The binder covers a largely acidic surface of an archaeal Archease domain-containing protein, where a helical stretch bearing carboxylate and aromatic side chains is flanked by strands and loops. The binder is a nanobody, numbered sequentially along its chain rather than by an antibody convention. All structures, and all judgements of whether binding rises, falls or holds, are computed rather than measured.

Target sequence: MSYEILEHPADEKFRTEGETIEKAFSDAVEAFSEIVGGEGGMYHHDIEVESEGYEPLLFDFLDELIFLQDTEGVVVSSAEELEIEDTDEGHRLTAKIVVDNISDEMALLDIKAPTYSEMKVDHEDGKWVLQAVLDI

Starting nanobody: DVQLVESGGGLVQAGGSLRLSCAASGFTISDSNTYWGRQAPGKGREWVSGIAAPDGSTAYASSVKGRFTISRDNAKNTLYLQMNNLKPEDTALYYCAKRSSRGRRKRYWGQGTQVTVSS

This is the structural model for those sequences.
Amino acid sequence: MSYEILEHPADEKFRTEGETIEKAFSDAVEAFSEIVGGEGGMYHHDIEVESEGYEPLLFDFLDELIFLQDTEGVVVSSAEELEIEDTDEGHRLTAKIVVDNISDEMALLDIKAPTYSEMKVDHEDGKWVLQAVLDI
Amino acid sequence: DVQLVESGGGLVQAGGSLRLSCAASGFTISDSNTYWGRQAPGKGREWVSGIAAPDGSTAYASSVKGRFTISRDNAKNTLYLQMNNLKPEDTALYYCAKRSSRGRRKRYWGQGTQVTVSS
Repeated sequence: MSYEILEHPADEKFRTEGETIEKAFSDAVEAFSEIVGGEGGMYHHDIEVESEGYEPLLFDFLDELIFLQDTEGVVVSSAEELEIEDTDEGHRLTAKIVVDNISDEMALLDIKAPTYSEMKVDHEDGKWVLQAVLDI
Repeated sequence: DVQLVESGGGLVQAGGSLRLSCAASGFTISDSNTYWGRQAPGKGREWVSGIAAPDGSTAYASSVKGRFTISRDNAKNTLYLQMNNLKPEDTALYYCAKRSSRGRRKRYWGQGTQVTVSS
């Protein structure tokens, strides 16, 4: 009897840096798009996400991108006019998410959900750092 | 008919420990993204810790990392927060909450349980 158990990377991970929290979140959309395989965009969807902390905000934002792709049949490419506003109950994110319709020619990676694994939303040495793992 | 009921709060000396419980009904706790939050008098709400439905992964606010541990017991449909090395600044009303795992904006909260840490 012979067999070998191999390590298999099951998930995708990204990290972004930005001088502002908004830039770091905006770059996370481009990272998300690169993981999925999105290219360019034809139009946009306006989104709004509100959470009581930056970590759950990032989690919920990534979840909203997945939801948008699933319900509208689109692929995400970038974010425009992304703003994060402090509120009495936490943070409110608004953005225009640039998308394209999914076509049969696209080789896209299906993302099931965001995770909290290795998640980071920190302000270090004058820069914001975001990191997340996506469940494939 | 979603309900979340917190318990286990109380008065504790600095350096002490408490374990909070959140009994959930009307939904299966392992199917939802759930979290603990807190609100100190005269302050806004602060996210403390969350647990993700898909893989059970956890995250913590920097102010509690290394001292608090979130967990759940799926058989009892209950979320927990183990709080160690408590500090006076941890004094707050602690509540548990859930979100839809599909990114919907509906949130459900419990009434909360008071934690008071004396110096």

In the starting model, binder Tyr35, Arg45, Trp47 and Tyr95 gather around target Glu52. Binder Asn33 and Ala52 rest against target Phe59, CDR2 covers the target loop from Thr115 to Ser117, and CDR3 reaches target Asp60 through Arg99. Each variant is made from, and compared with, the best design so far, called the incumbent. All replacements are in the binder.

## Variant 1

Tyr35→Lys in CDR1 and Arg105→Leu in CDR3 bring a large predicted loss in complex formation. Tyr35 lies against target Glu52 and hydrogen-bonds to it, while Arg105 only grazes target Glu48. The variant cannot be placed reliably on the target, so neither replacement can be singled out.

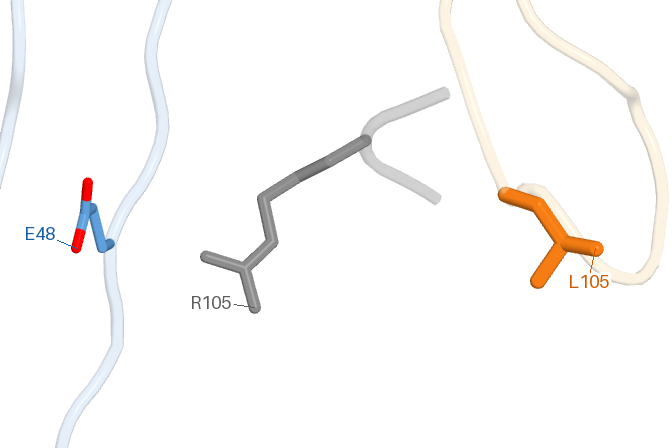
Arg105→Leu near target Glu48, overlaid on the incumbent's pose, with the old side chain gray, the new one orange and the target residue blue. These views use one predicted model apiece and draw its polar contacts as dashes; some don't hold up in repeat predictions, and the text doesn't count them.

## Variant 2

The Thr58→Trp and Ala59→Tyr variant, modelled with the target, is seemingly a far weaker binder. In the incumbent's CDR2, Ala59 sits against target Tyr116 and Thr58 brushes it. Two added rings may crowd this spot, although no dependable binding geometry emerges to confirm that.

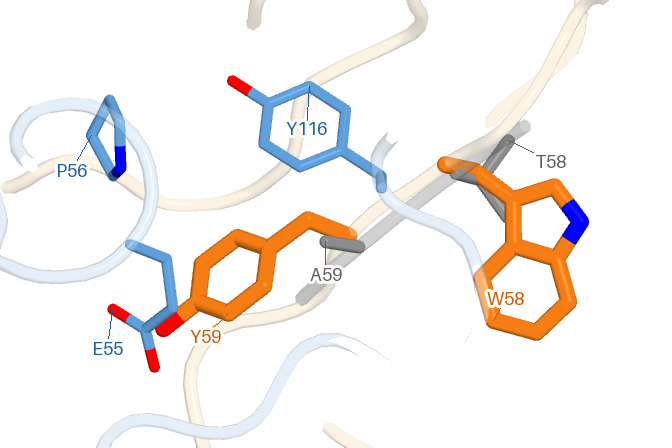
Thr58→Trp and Ala59→Tyr, overlaid on the incumbent's pose, with target Glu55, Pro56 and Tyr116.

## Variant 3

Checked in silico, Gly50→Met looks like a severe downgrade. This CDR2 glycine lies just within reach of target Tyr116, and with methionine the model finds no convincing complex. The position may lack room for a long side chain, or may depend on glycine's backbone freedom.

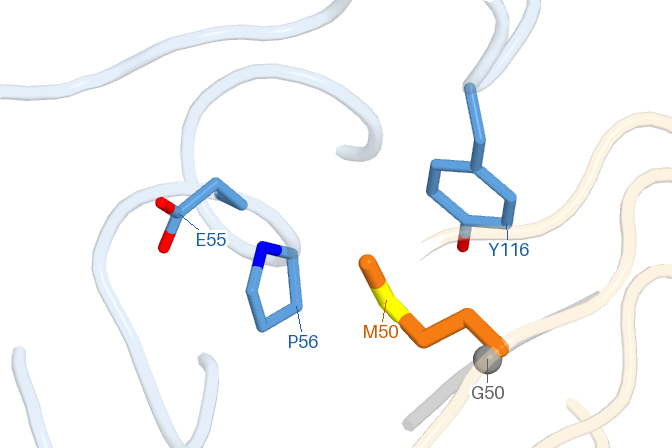
Gly50→Met with target Glu55, Pro56 and Tyr116.

## Variant 4

For Ser57→Ala with Ala59→Ser, both in CDR2, the computed consequence is a large loss of binding. Ser57 hydrogen-bonds to the backbone of target Tyr116 and nestles against Tyr116 and Ser117. The variant's placement is uncertain, but removing that hydroxyl or adding a polar group beside the target's ring could each be costly.

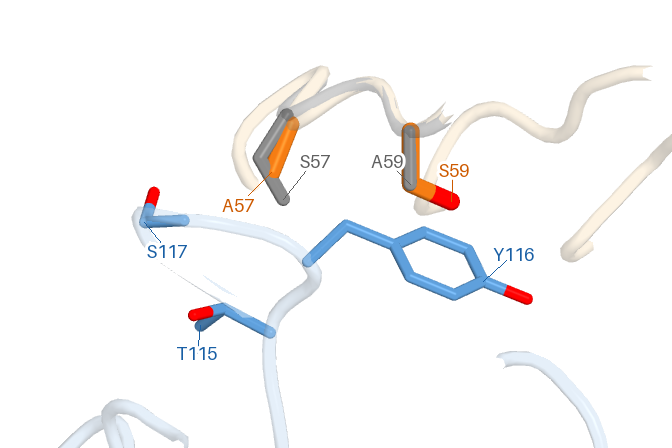
Ser57→Ala and Ala59→Ser, overlaid on the incumbent's pose, with target Thr115, Tyr116 and Ser117.

## Variant 5

The variant carrying Ala59→Met and Arg107→Tyr appears to bind far more weakly in the model. It lengthens the small side chain facing target Tyr116 and removes a CDR3 charge at the fringe of target Glu52. Without a trustworthy complex, the new contacts are unknown.

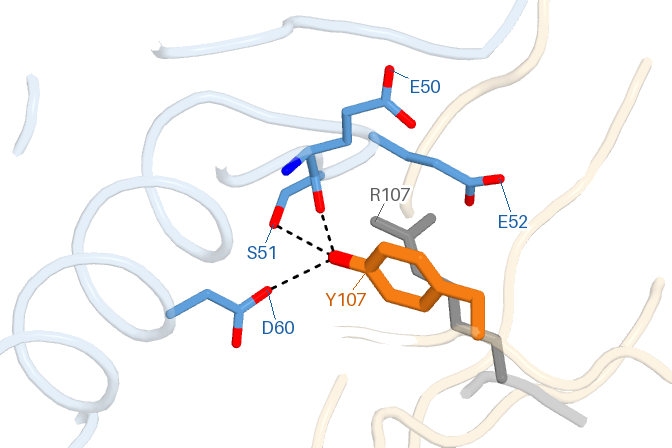
Arg107→Tyr with target Glu50, Ser51, Glu52 and Asp60.

## Variant 6

In silico, Ala59→Tyr with Arg99→Leu looks like a major downgrade. Arg99 forms a salt bridge with target Asp60 and a hydrogen bond to the backbone of target Glu50, and a leucine side chain can supply neither. No settled binding mode is found, and the bulk added at position 59 may share the blame.

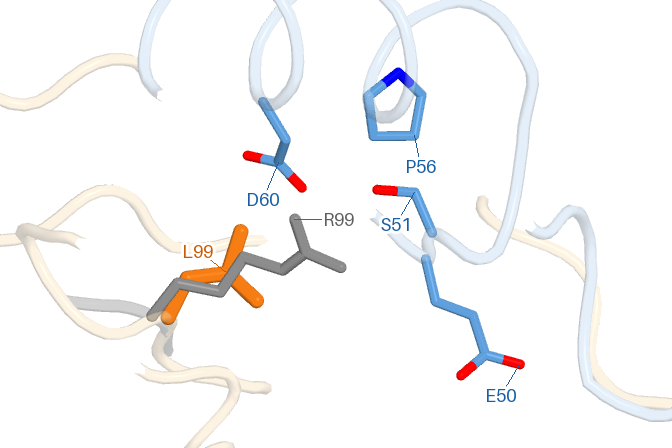
Arg99→Leu, overlaid on the incumbent's pose, with target Glu50, Ser51, Pro56 and Asp60.

## Variant 7

Ala59→Lys alone causes a large loss in predicted binding. The incumbent's methyl group fits against target Tyr116, whereas the lysine variant has no reliable orientation. A long, charged side chain seems unsuited to this spot despite the target's overall acidity.

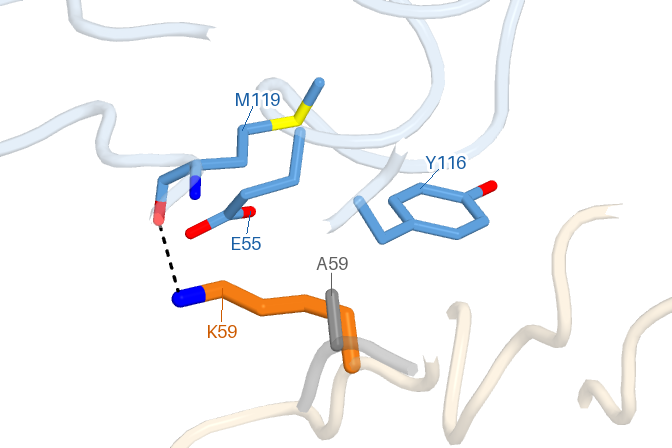
Ala59→Lys with target Glu55, Tyr116 and Met119.

## Variant 8

Modelled with the target, the Ser57→Leu and Thr58→Phe variant is seemingly a much poorer binder. Small polar residues beside target Tyr116 become larger hydrophobic ones, whose side chains cannot hydrogen-bond to its backbone as Ser57 does. The complex is too uncertain to show where they go.

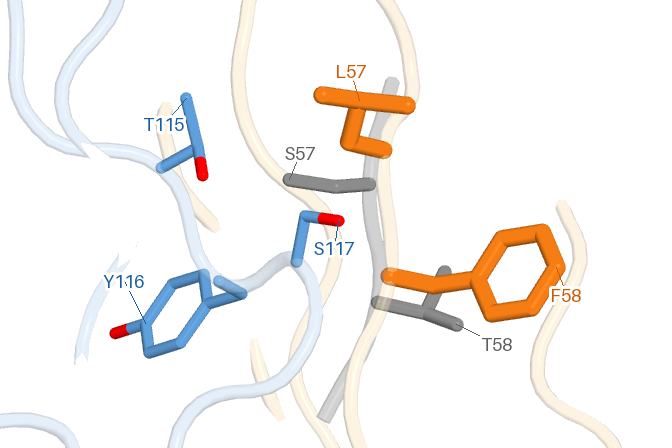
Ser57→Leu and Thr58→Phe with target Thr115, Tyr116 and Ser117.

## Variant 9

Assessed computationally, Ser57→Trp looks like a steep downgrade. No credible bound arrangement results, so changing this serine is enough to upset the model. An indole probably cannot reproduce its close, hydrogen-bonded fit against target Tyr116. The starting design remains the incumbent.

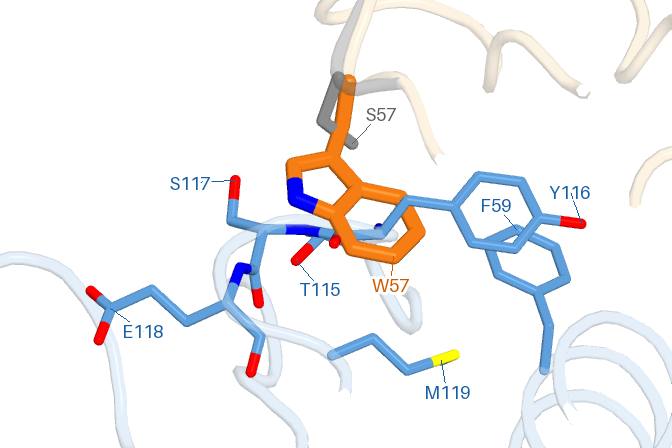
Ser57→Trp, overlaid on the incumbent's pose, with target Phe59 and Thr115 through Met119.

## Variant 10

Tyr35→Met with Pro54→Met yields a predicted gain in complex formation. Met35 stays against target Glu52 but gives up the tyrosine's hydrogen bond, which is evidently dispensable here. In CDR2, Pro54 scarcely reaches target Asp135, whereas Met54 lies against both Ala113 and Asp135. The longer, flexible side chain may add useful packing, though its share is not isolated. Both replacements are carried forward.

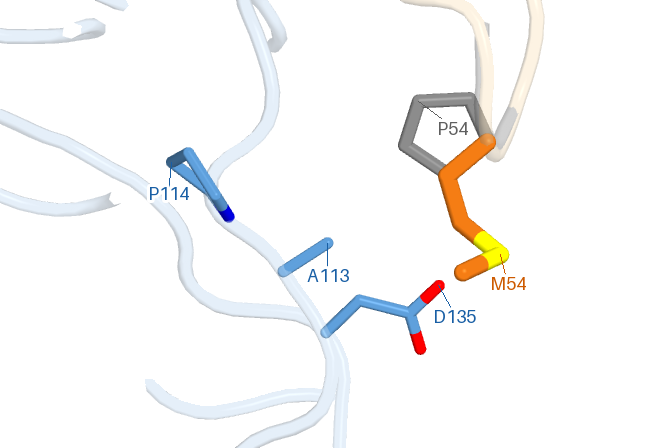
Pro54→Met with target Ala113, Pro114 and Asp135.

## Variant 11

The Met35→His and Ser57→Tyr variant is, as modelled, a far weaker binder. It alters both the methionine against target Glu52 and the serine bonded to target Tyr116, and its position on the target is unresolved. The result resembles that of tryptophan at position 57, but histidine may also contribute.

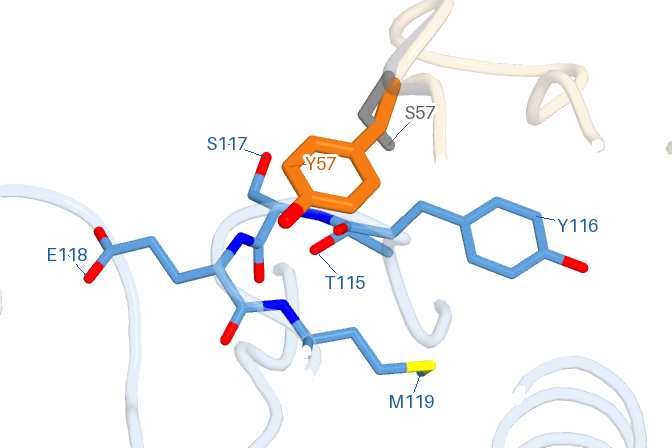
Ser57→Tyr, overlaid on the incumbent's pose, with target Thr115 through Met119.

## Variant 12

Checked in silico, Asp55→Tyr in CDR2 with Gly103→Ala in CDR3 looks like a downgrade. Tyr55 trades the aspartate's contact with target Thr115 for packing and a hydrogen bond at target Asp135. Ala103 keeps a faint contact with target Phe67 but not with Glu64. Binder Arg102 gains packing against Phe67, yet Met54 leaves target Ala113 and Ser57 leaves target Ser117, suggesting that a disturbed CDR2 fit outweighs the additions.

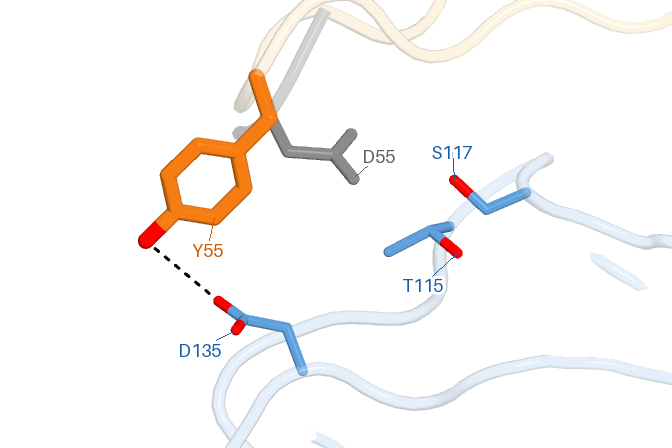
Asp55→Tyr with target Thr115, Ser117 and Asp135.

## Variant 13

The computed consequence of Arg105→Ala with Arg107→Tyr is a gain in binding. In the incumbent, Arg105 has no stable partner and Arg107 forms a salt bridge with target Glu52. Ala105 now brushes target Val49, and Tyr107 exchanges the bridge for a hydrogen bond to target Asp60. Binder Tyr95 also settles against target Glu52, and Arg102 against target Phe67.

CDR3 may seat better with fewer arginines, and both replacements are kept. Tyr107 also appears in variant 5, so Ala59→Met is the likelier cause of that loss, although the backgrounds differ.

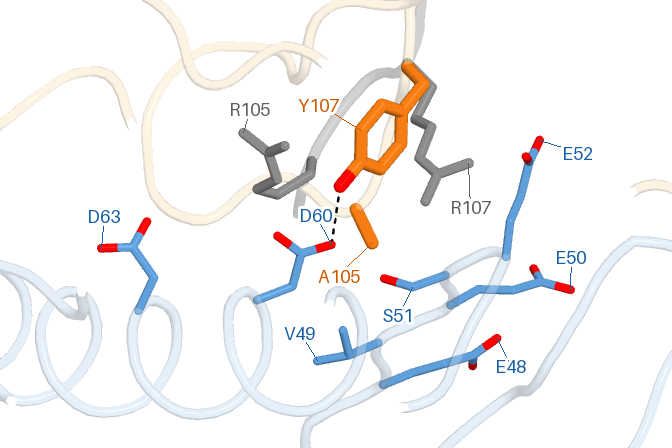
Arg105→Ala and Arg107→Tyr with target Glu48 through Glu52, Asp60 and Asp63.

## Variant 14

Modelled in the complex, the Ala59→Leu and Gly103→Arg variant seems a weaker binder. Leu59 retains contact with target Tyr116 and adds target Glu55 and Met119, while binder Ala52 gains packing against Tyr116. Arg103 merely skims target Phe67, without glycine's light touch on Glu64. These contacts do not explain the decline.

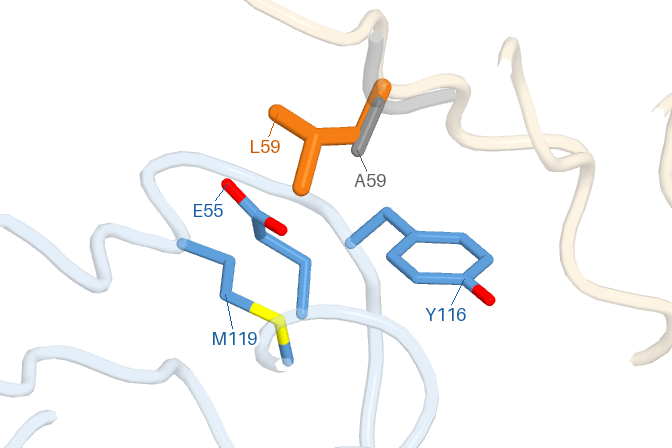
Ala59→Leu with target Glu55, Tyr116 and Met119.

## Variant 15

Evaluated in silico, Thr58→Glu with Gly103→Tyr looks roughly neutral. Position 58 still only grazes target Tyr116, and Tyr103 finds no lasting partner. Binder Arg104 gains salt bridges to target Asp63 and Glu64, while Arg102 loses its packing with target Phe67 and its bridge to Asp70. These shifts may cancel, and the incumbent stands.

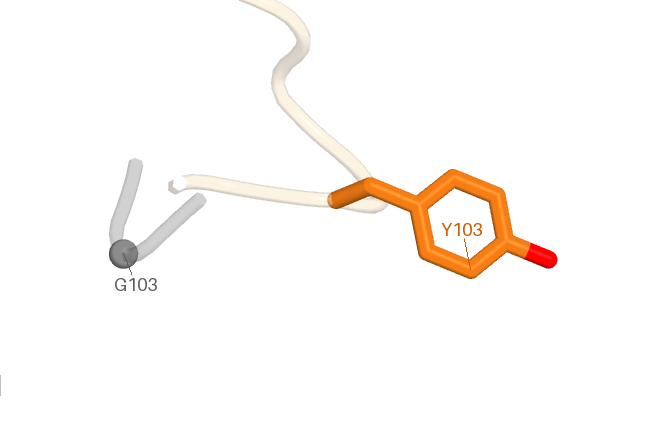
Gly103→Tyr, with the incumbent overlaid on the new pose and no target residue near enough to draw.

## Variant 16

Arg102→Lys with Tyr107→Val, both in CDR3, produces a loss in predicted binding. Arg102 lies along target Asp63, Ile66 and Phe67 and pairs with Asp70, whereas lysine keeps only a glancing contact with Phe67. Val107 cannot retain the hydrogen bond to target Asp60. Binder Arg99 also loses a bridge to Asp63, although Ala52 gains contact with target Tyr116. Charge alone may not substitute for arginine's broad guanidinium group, but either replacement could be responsible.

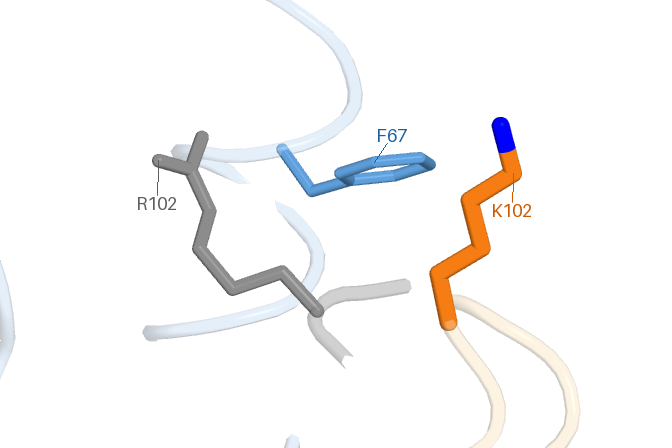
Arg102→Lys near target Phe67, with the incumbent overlaid on the new pose.

## Variant 17

The Arg104→Thr variant, modelled in the complex, is seemingly a stronger binder. Arg104 has no persistent target contact, and threonine only just reaches target Glu64. The clearer changes involve its CDR3 neighbours: Arg99 comes to rest against Glu64, the Gly103 backbone hydrogen-bonds to that residue, and Ala105 closes onto target Val49. The shorter, uncharged side chain probably helps indirectly by letting the loop settle, and it is retained.

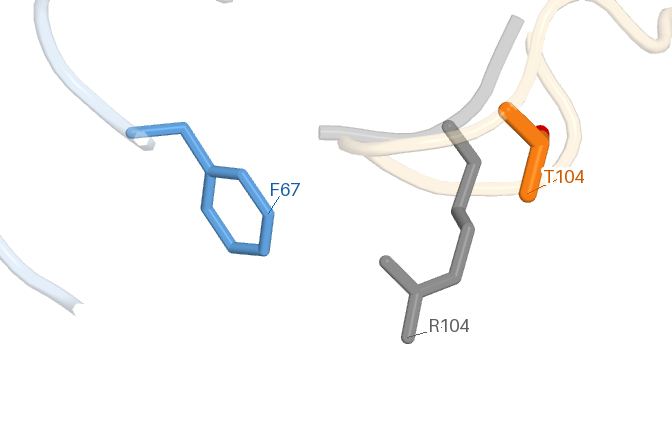
Arg104→Thr with target Phe67.

## Variant 18

Checked computationally, Asp55→Glu makes little difference. The longer CDR2 side chain preserves both the charge and the contact with target Thr115. Binder Trp47 gains contact with target Gly53 while Met54 loses target Ala113, plausibly an even trade. The incumbent keeps Asp55.

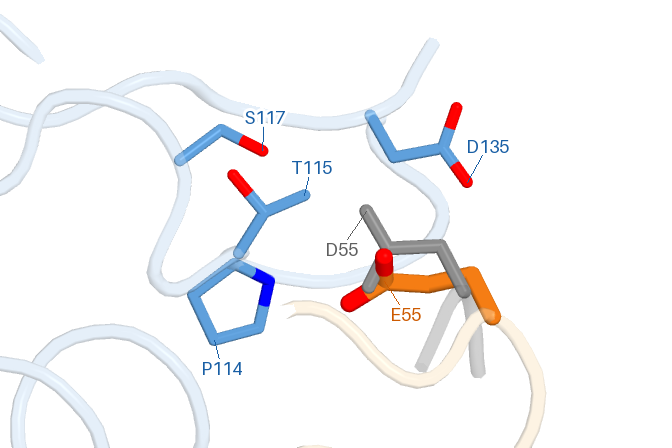
Asp55→Glu with target Pro114, Thr115, Ser117 and Asp135.

## The resulting design

The best design overall is variant 17, which combines Tyr35→Met, Pro54→Met, Arg104→Thr, Arg105→Ala and Arg107→Tyr. It is predicted to bind far better than the starting nanobody, and its interface is modelled with confidence.

Final sequence: DVQLVESGGGLVQAGGSLRLSCAASGFTISDSNTMWGRQAPGKGREWVSGIAAMDGSTAYASSVKGRFTISRDNAKNTLYLQMNNLKPEDTALYYCAKRSSRGTAKYYWGQGTQVTVSS

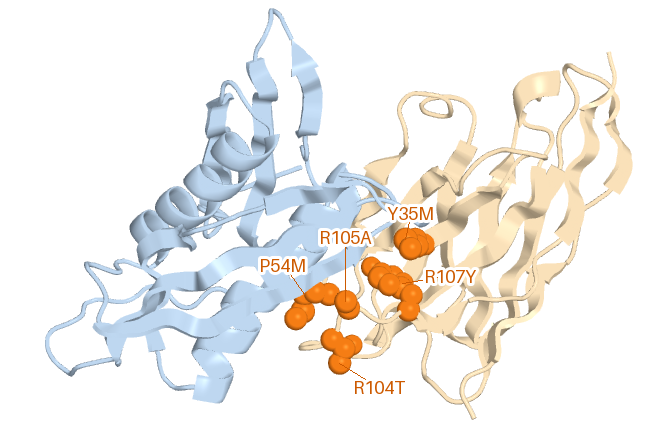
The whole final complex, with the target pale blue, the binder pale orange and the side chains that differ from the start as orange spheres.

The predictions favor small binder residues around target Tyr116: Gly50, Ala59 and a hydrogen-bonding Ser57. Every variant that alters one of them fares worse, including a single, larger replacement at each. Nearby, they favor Met54 against target Ala113, introduced together with Met35, and accept either acidic residue at position 55 against target Thr115. Binder Met35, Arg45, Trp47 and Tyr95 surround target Glu52, while Asn33 and Ala52 cover target Phe59, although of these only position 35 is varied.

Along the acidic helix, the predictions favor arginine where it has defined partners: binder Arg99 with target Asp60, Asp63 and Glu64, and binder Arg102 with target Asp63 and Phe67. Around them, the preferred CDR3 has a backbone hydrogen bond from Gly103, compact uncharged residues at 104 and 105, and a tyrosine at 107 bonded to target Asp60. The models argue against adding bulk beside target Tyr116, and against adding positive charge simply because the target is acidic.